# Designing a minibinder for a Microbacterium MmcQ/YjbR protein

The starting design is a helical minibinder of 91 residues, set against an MmcQ/YjbR family DNA-binding protein from Microbacterium. Every structure here, and every verdict on whether a mutation helps, harms or spares binding, comes from computation rather than measurement.

Target sequence: MAAIEDVRALGTELERSYPVRVRGRLKFRVGQLVYVAFSLDESVMGFAFPKEEREALVGGDPRKFQMPSTSDLRFNWVHAELAALEPAEARELVVDAWRMVVPNKLARAYDLAHPGGPG

Starting binder sequence: MSKKVPFSEEAIYEEAAEFVETRVDKDVEYDEEGAKLFLTYYAIEKLKDKGKSGVVEEDDVKDAFIEIMYEQPGDLKETIEEFKKEIEENQ

This is the structural model for those sequences.
Amino acid sequence: MAAIEDVRALGTELERSYPVRVRGRLKFRVGQLVYVAFSLDESVMGFAFPKEEREALVGGDPRKFQMPSTSDLRFNWVHAELAALEPAEARELVVDAWRMVVPNKLARAYDLAHPGGPG
Amino acid sequence: MSKKVPFSEEAIYEEAAEFVETRVDKDVEYDEEGAKLFLTYYAIEKLKDKGKSGVVEEDDVKDAFIEIMYEQPGDLKETIEEFKKEIEENQ
């Protein structure tokens, strides 16, 4: 079962990624683009994910994944229950989300440097 | 498969509007319309420099926006204000 501690280091180690807190909630950003955010109780991880694909993700495993709140439906965004994920699974979701907010060649350079994934 | 987008100012602006409204952190302050115009202007230049014309892949347009934002790591509000001054001076 994953917890925020399984992904926190990635949020500070991925290139150009930095943490911020907004109204108590931890977020990871590159520049002005948010790619991960946590609920106040840290049980839910919101992450960048294509809007066009998220209904399929949620429908495929609704125990793990949920639609974002109504106010966030306009964003490329989806939620995961951290406790329903394996730690490695959670880390891959974070890296996938980061790939959406960095140039493609930076994402490819990361993949070349991490052939086994984020570890 | 990436969606095809006409390589025109209007189509790139619509992509930029979608990008700004769906990707930029809602807690960041900036001139939203200015951001859309900023991204449109520089994405067209960046795509031309990559040899694109006619019809482009939406993924290439999105990557261009990401590159532009990545290359401007400073205050987004200030970046947009500088852009607006540059456009004014060139008219």

The binder's first helix and the loop after it lie along a target surface that includes Lys27, Arg29, Gln32, Leu33, Val34, Phe75 and Asn76. Its third helix rests against the target's Val101 to Asn104 and reaches Arg16, while its fourth helix touches the target's Gln32. Each candidate carries a mutation in the binder and is compared with the incumbent, the best design so far.

## D25A

How does D25A change affinity for the target?

Prediction: It probably lowers it sharply.

The binder's loop residue Asp25 forms salt bridges with the target's Lys27 and Arg29, lies against Val34, and shares a backbone hydrogen bond with Gln32. With alanine, the complex cannot be modelled reliably. A methyl group may simply offer too little to replace those interactions. The starting design remains the incumbent.

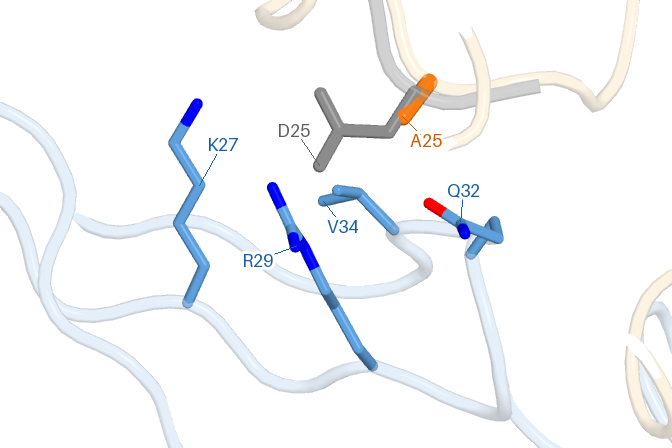
D25A beside the target's Lys27, Arg29, Gln32 and Val34, with the old side chain gray, the new one orange and target residues blue. Here and below, any dashes link polar atoms that lie close in one sampled model; a bond that most other predictions lack is treated as absent in the text.

## L76N

Is the effect of L76N on affinity positive, negative, or null?

Prediction: Strongly negative.

Leu76, in the binder's fourth helix, rests on the target's Gln32. Asn76 meets the target's Tyr18 instead, while the binder's Phe83 and Glu86 pick up the target's Pro19 and Arg21. These new partners suggest that the binder has shifted, perhaps because a polar amide cannot hold the helix as leucine does. Leucine stays.

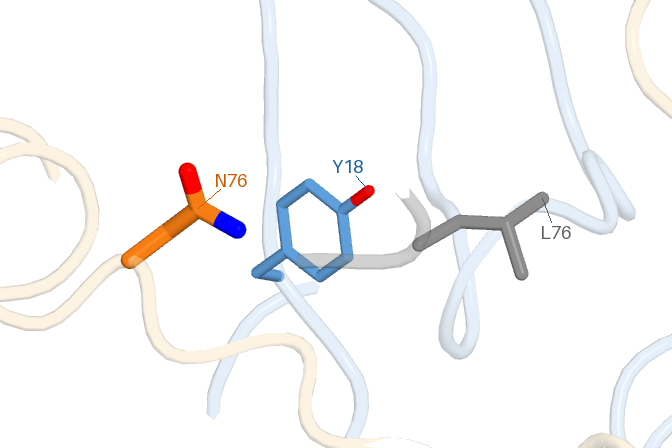
L76N near the target's Tyr18, with the old binder laid onto the new pose.

## Y70R

Is the Y70R variant a stronger binder?

Prediction: No, it is a much weaker one.

Tyr70, in the binder's third helix, nestles among the target's Arg16, Val30, Pro103 and Leu106, and its backbone hydrogen-bonds to Arg16. The arginine variant finds no dependable placement. Losing a broad ring from this largely nonpolar patch is a likely cause, and the mutation is dropped.

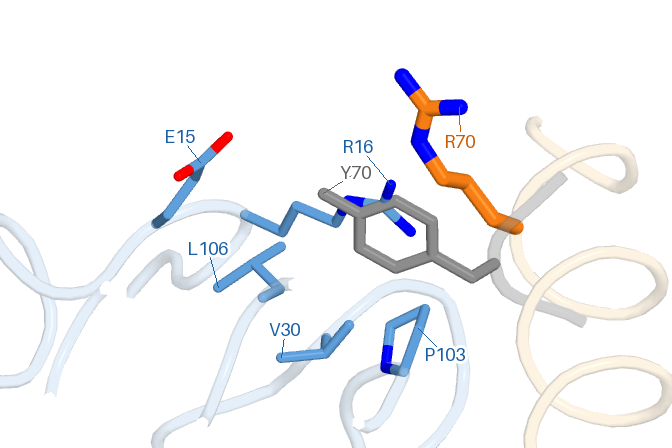
Y70R with the target's Glu15, Arg16, Val30, Pro103 and Leu106.

## E21D

Would E21D be considered an affinity-maturing change?

Prediction: No, affinity stays about flat.

Glu21, in the binder's first helix, only grazes the target's Arg74 and Phe75. The shorter aspartate settles against Arg74, making a salt bridge and a hydrogen bond through its backbone. Why does that earn nothing? Possibly because water competes well for such charges. The incumbent keeps Glu21.

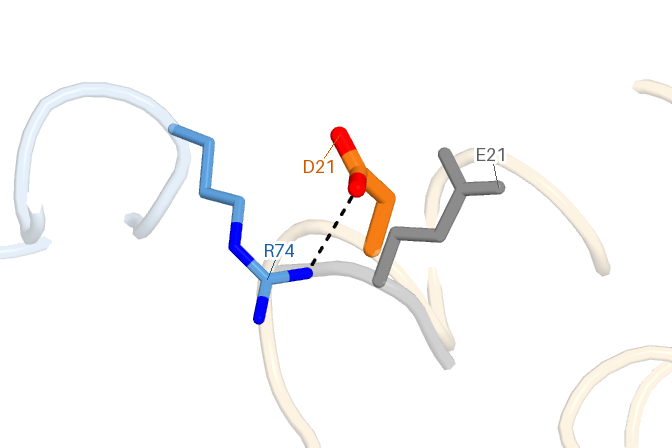
E21D next to the target's Arg74.

## Y70Q

Under Y70Q, is binding increased, decreased, or unchanged?

Prediction: Greatly decreased.

Glutamine is neutral and can hydrogen-bond, but it lacks the flat face that the binder's Tyr70 presents to the target's Arg16, Val30, Pro103 and Leu106. Again no trustworthy arrangement emerges, which suggests that arginine's charge is not the whole problem. Tyrosine stays.

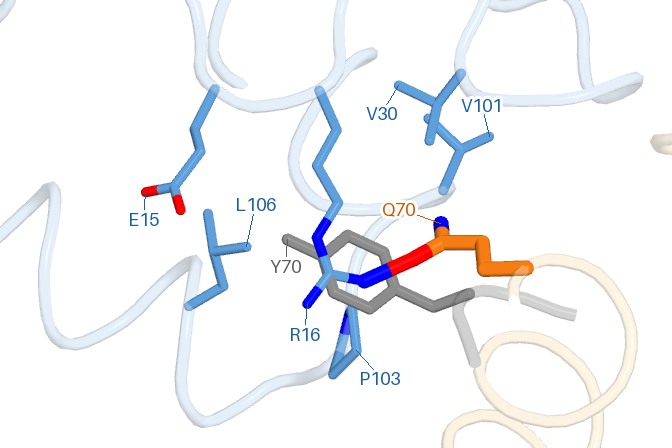
Y70Q among the target's Glu15, Arg16, Val30, Val101, Pro103 and Leu106.

## I66N

What does I66N do to affinity for the target?

Prediction: It probably lowers it.

Ile66, in the binder's third helix, sits against the target's Val101, Val102 and Pro103. Asparagine keeps both valines and hydrogen-bonds to the backbone of Met100 and Val102, but loses Pro103. The binder's Tyr70 also leaves the target's Val30 and gains a hydrogen bond to Glu15. The new polar bonds apparently fail to repay the lost nonpolar fit, and Ile66 is retained.

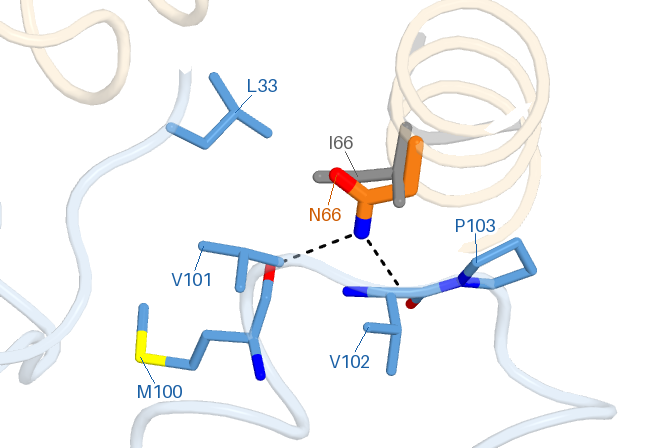
I66N with the target's Leu33 and Met100 to Pro103.

## Y70E

Does Y70E have a positive, negative, or null effect on affinity?

Prediction: Negative, by a wide margin.

A glutamate might pair with the target's Arg16, yet it would also put a charge where the binder's ring covers Val30, Pro103 and Leu106. The modelled docking is too uncertain to read. Positive, neutral and negative replacements all fare badly, pointing to tyrosine's bulk and nonpolar surface as the likely requirement. The incumbent stands.

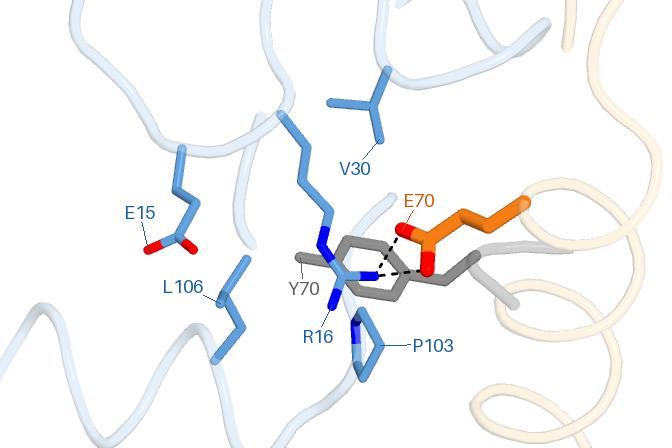
Y70E beside the target's Glu15, Arg16, Val30, Pro103 and Leu106.

## G74A

Does the G74A variant bind more strongly?

Prediction: No, it binds about as well.

Gly74, in the loop after the binder's third helix, brushes the target's Gln32. Ala74 hydrogen-bonds to that residue through its backbone. The extra methyl group seems to be tolerated without adding much, and it is not carried forward.

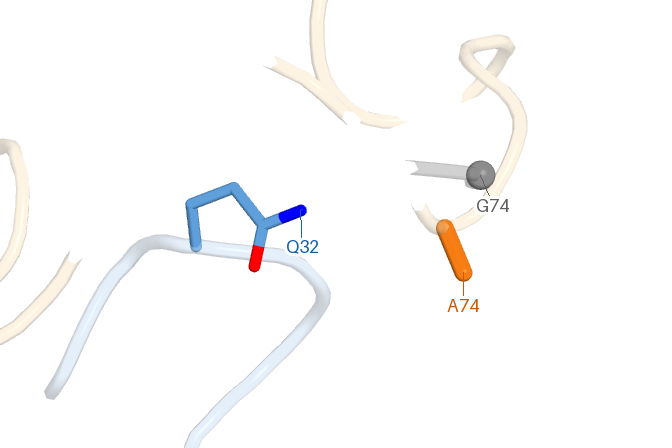
G74A near the target's Gln32.

## T22Q

Does T22Q count as an affinity-maturing change?

Prediction: No, it erodes affinity severely.

Thr22, at the end of the binder's first helix, hydrogen-bonds to the target's Asn76. Glutamine can make such bonds too, but its polar group sits farther from the backbone, and the variant yields no reliable complex. The site may need threonine's compact shape, which the incumbent keeps.

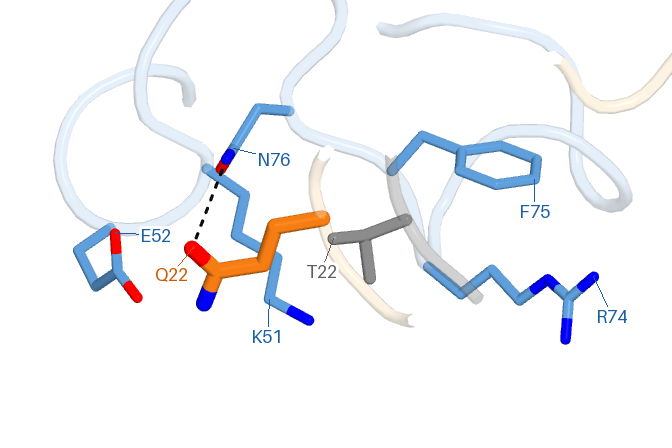
T22Q with the target's Lys51, Glu52, Arg74, Phe75 and Asn76.

## V28L

Should binding with V28L be classed as increased, decreased, or unchanged?

Prediction: Essentially unchanged.

The binder's loop residue Val28 leans on the target's Gln32, and the longer leucine reaches Arg29 as well. Elsewhere, the binder's Asp63 loses some of its hold on the target's Asn104. Gain and loss may cancel, and valine stays.

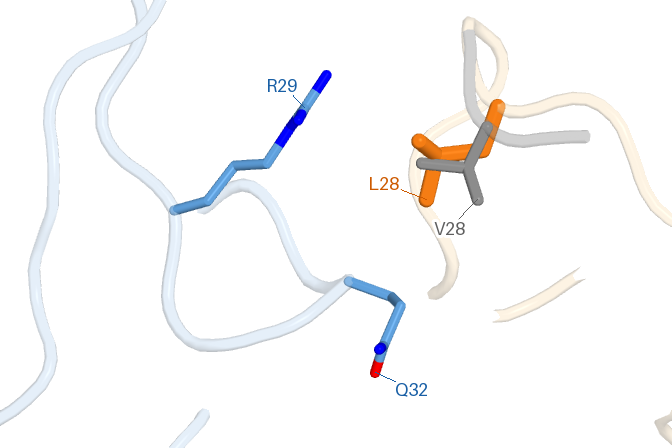
V28L alongside the target's Arg29 and Gln32.

## R23N

How does R23N alter affinity for the target?

Prediction: It probably raises it.

Arg23, just past the binder's first helix, hydrogen-bonds to the backbone of the target's Met100. Asn23 bonds to the target's Asn76 instead, while the binder's Thr22 gives up a hydrogen bond to that residue. This exchange alone hardly explains the gain. A short, neutral side chain may be easier to accommodate near a surface that is already rich in positive charges. The R23N candidate becomes the incumbent.

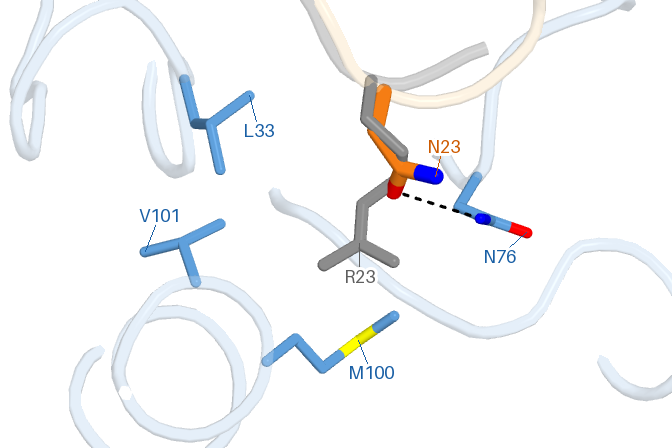
R23N with the target's Leu33, Asn76, Met100 and Val101.

## E89K

Is the effect of E89K on affinity positive, negative, or null?

Prediction: Roughly null.

Position 89, in the binder's fourth helix, has no lasting contact with the target as either glutamate or lysine, which probably explains why reversing its charge matters so little. Elsewhere, the binder's Met69 gains the target's Leu33, and its Glu18 moves away from the target's like-charged Glu52, with no net benefit. The incumbent is unchanged.

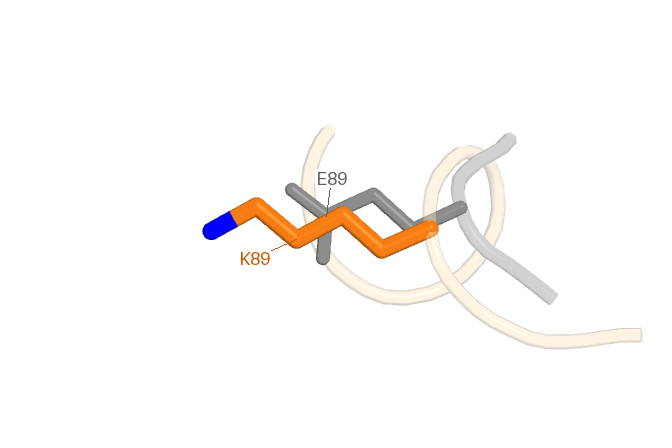
E89K, with no target residue close enough to be drawn.

## I66M

Is the I66M variant a stronger binder?

Prediction: No, it is far weaker.

Methionine touches the same target residues as isoleucine: Val101, Val102 and Pro103. However, the binder's Asn23 loses its hydrogen bond to the target's Asn76, and the binder's Tyr70 slips off the target's Val30, as it does with I66N. Being nonpolar is evidently not enough; isoleucine's branched shape may set the spacing for other contacts. Ile66 stays.

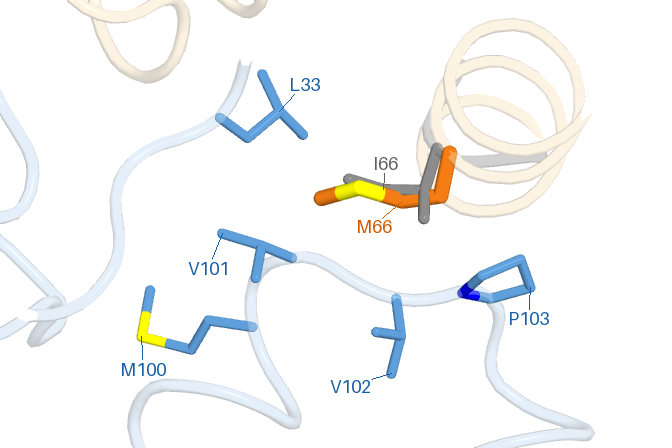
I66M against the target's Leu33 and Met100 to Pro103.

## T22N

Would T22N be considered an affinity-maturing change?

Prediction: No, it erodes affinity greatly.

Asn22 keeps threonine's backbone hydrogen bond with the target's Asn76 and adds a hydrogen bond to Lys51. But the binder's Glu18 loses its salt bridge to that lysine, its Asp63 eases off the target's Asn104, and its Met69 moves from the target's Gln32 to Leu33. Both amides tried here fare badly, supporting the inference that threonine's small, branched shape matters. It is retained.

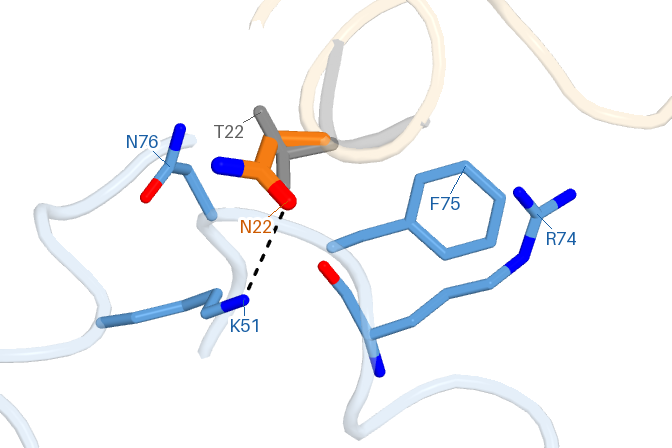
T22N with the target's Lys51, Arg74, Phe75 and Asn76.

## M69L

With M69L, is binding to the target increased, decreased, or unchanged?

Prediction: Increased.

Met69, in the binder's third helix, rests on the target's polar Gln32. Leu69 meets the target's Leu33, although the binder's Ile66 loses touch with the target's Val101. Methionine also reaches Leu33 in the E89K and T22N candidates without an overall gain, so the benefit may lie in leucine's less flexible, branched fit. The incumbent now carries R23N + M69L.

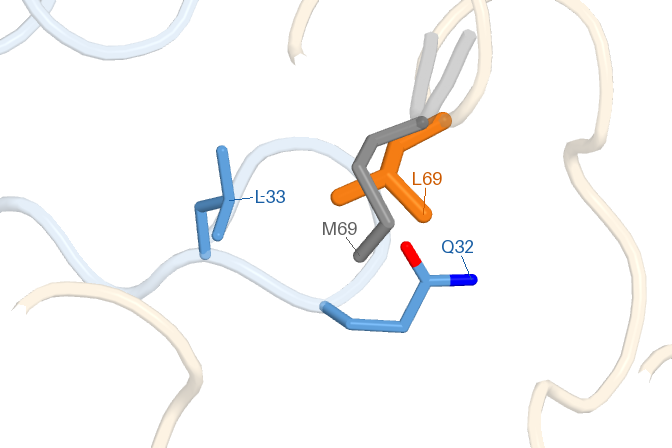
M69L beside the target's Gln32 and Leu33.

## D25Y

How does D25Y change affinity for the target?

Prediction: It probably raises it.

Tyrosine gives up Asp25's salt bridges to the target's Lys27 and Arg29, along with its Gln32 and Val34 contacts, and lies against Leu33. The surrounding loop resettles: the binder's Val24 gains a backbone hydrogen bond with the target's Val34, Asn23 moves from the target's Asn76 to Leu33, and Thr22 regains its hydrogen bond to Asn76. Salt bridges from the binder's Glu18 and Lys26 to the target's Lys51 and Asp72 also disappear.

Why should tyrosine be favored when alanine is not? Both remove the charge, but the ring plausibly supplies enough nonpolar surface to support a different loop arrangement. The comparison is imperfect, since alanine is tried without R23N + M69L. D25Y joins the incumbent.

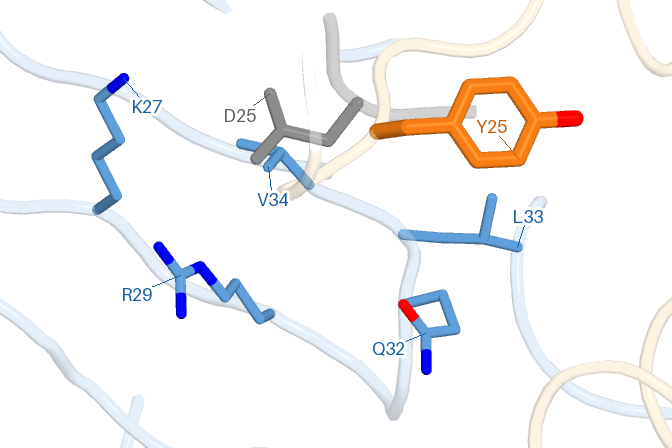
D25Y with the target's Lys27, Arg29, Gln32, Leu33 and Val34.

## V24L

Does V24L have a positive, negative, or null effect on affinity?

Prediction: Strongly negative.

The binder's Val24 fits against the target's Val34, Phe75 and Trp77, with its backbone bonded to Val34. Leucine only skims Gln32, Leu33 and Phe75. The binder's Asn23 and Tyr25 both leave the target's Leu33, for Asn76 and Val34 respectively; its Thr22 loses a hydrogen bond to Asn76, and its Lys26 approaches the target's like-charged Arg74. The larger side chain seems to lever the loop out of place, so valine stays.

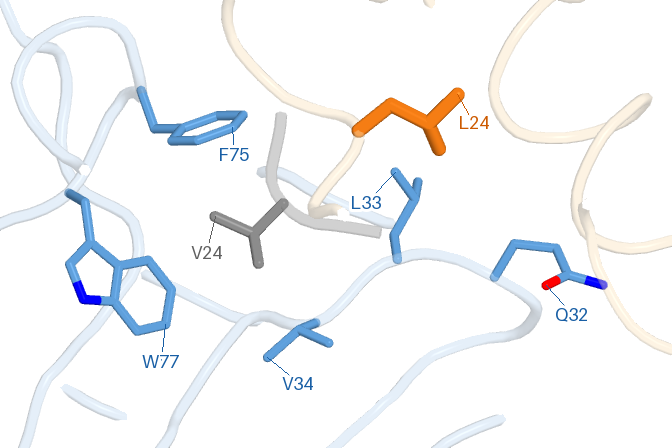
V24L near the target's Gln32, Leu33, Val34, Phe75 and Trp77.

## The best design and what the target wants

The best design carries R23N + M69L + D25Y. It is predicted to bind far better than the starting design, and its interface is modelled with confidence.

Final binder sequence: MSKKVPFSEEAIYEEAAEFVETNVYKDVEYDEEGAKLFLTYYAIEKLKDKGKSGVVEEDDVKDAFIEILYEQPGDLKETIEEFKKEIEENQ

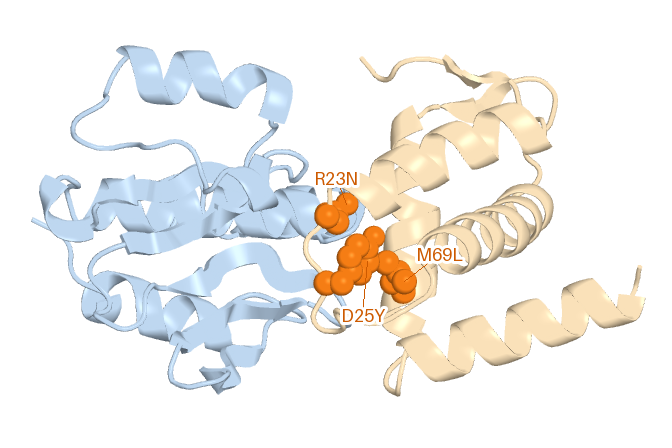
The whole final complex, with the target pale blue, the binder pale orange and the side chains that differ from the start shown as orange spheres.

In the binder's first helix and loop, the predictions favor compact, branched side chains: Thr22 bonded to the target's Asn76, and Val24 seated on the target's Val34, Phe75 and Trp77. Around the target's Leu33, they favor a short, neutral Asn23, an aromatic Tyr25 and a nonpolar Leu69 from the binder.

In the third helix, they favor the branched Ile66 against the target's Val101 to Pro103, and the ring of Tyr70, which in the final model lies on the target's Arg16 and Gly31. They also favor keeping the binder's Leu76 over a polar amide, although it has no steady target contact in that model.

The binder's positions 21, 28, 74 and 89 tolerate the mutations tried without gaining from them. The predictions argue against amides at its position 22, leucine at 24, alanine at 25, asparagine or methionine at 66, and charged or amide side chains at 70. On this target they tend to reward well-fitted shape and nonpolar contact more than an added hydrogen bond or salt bridge.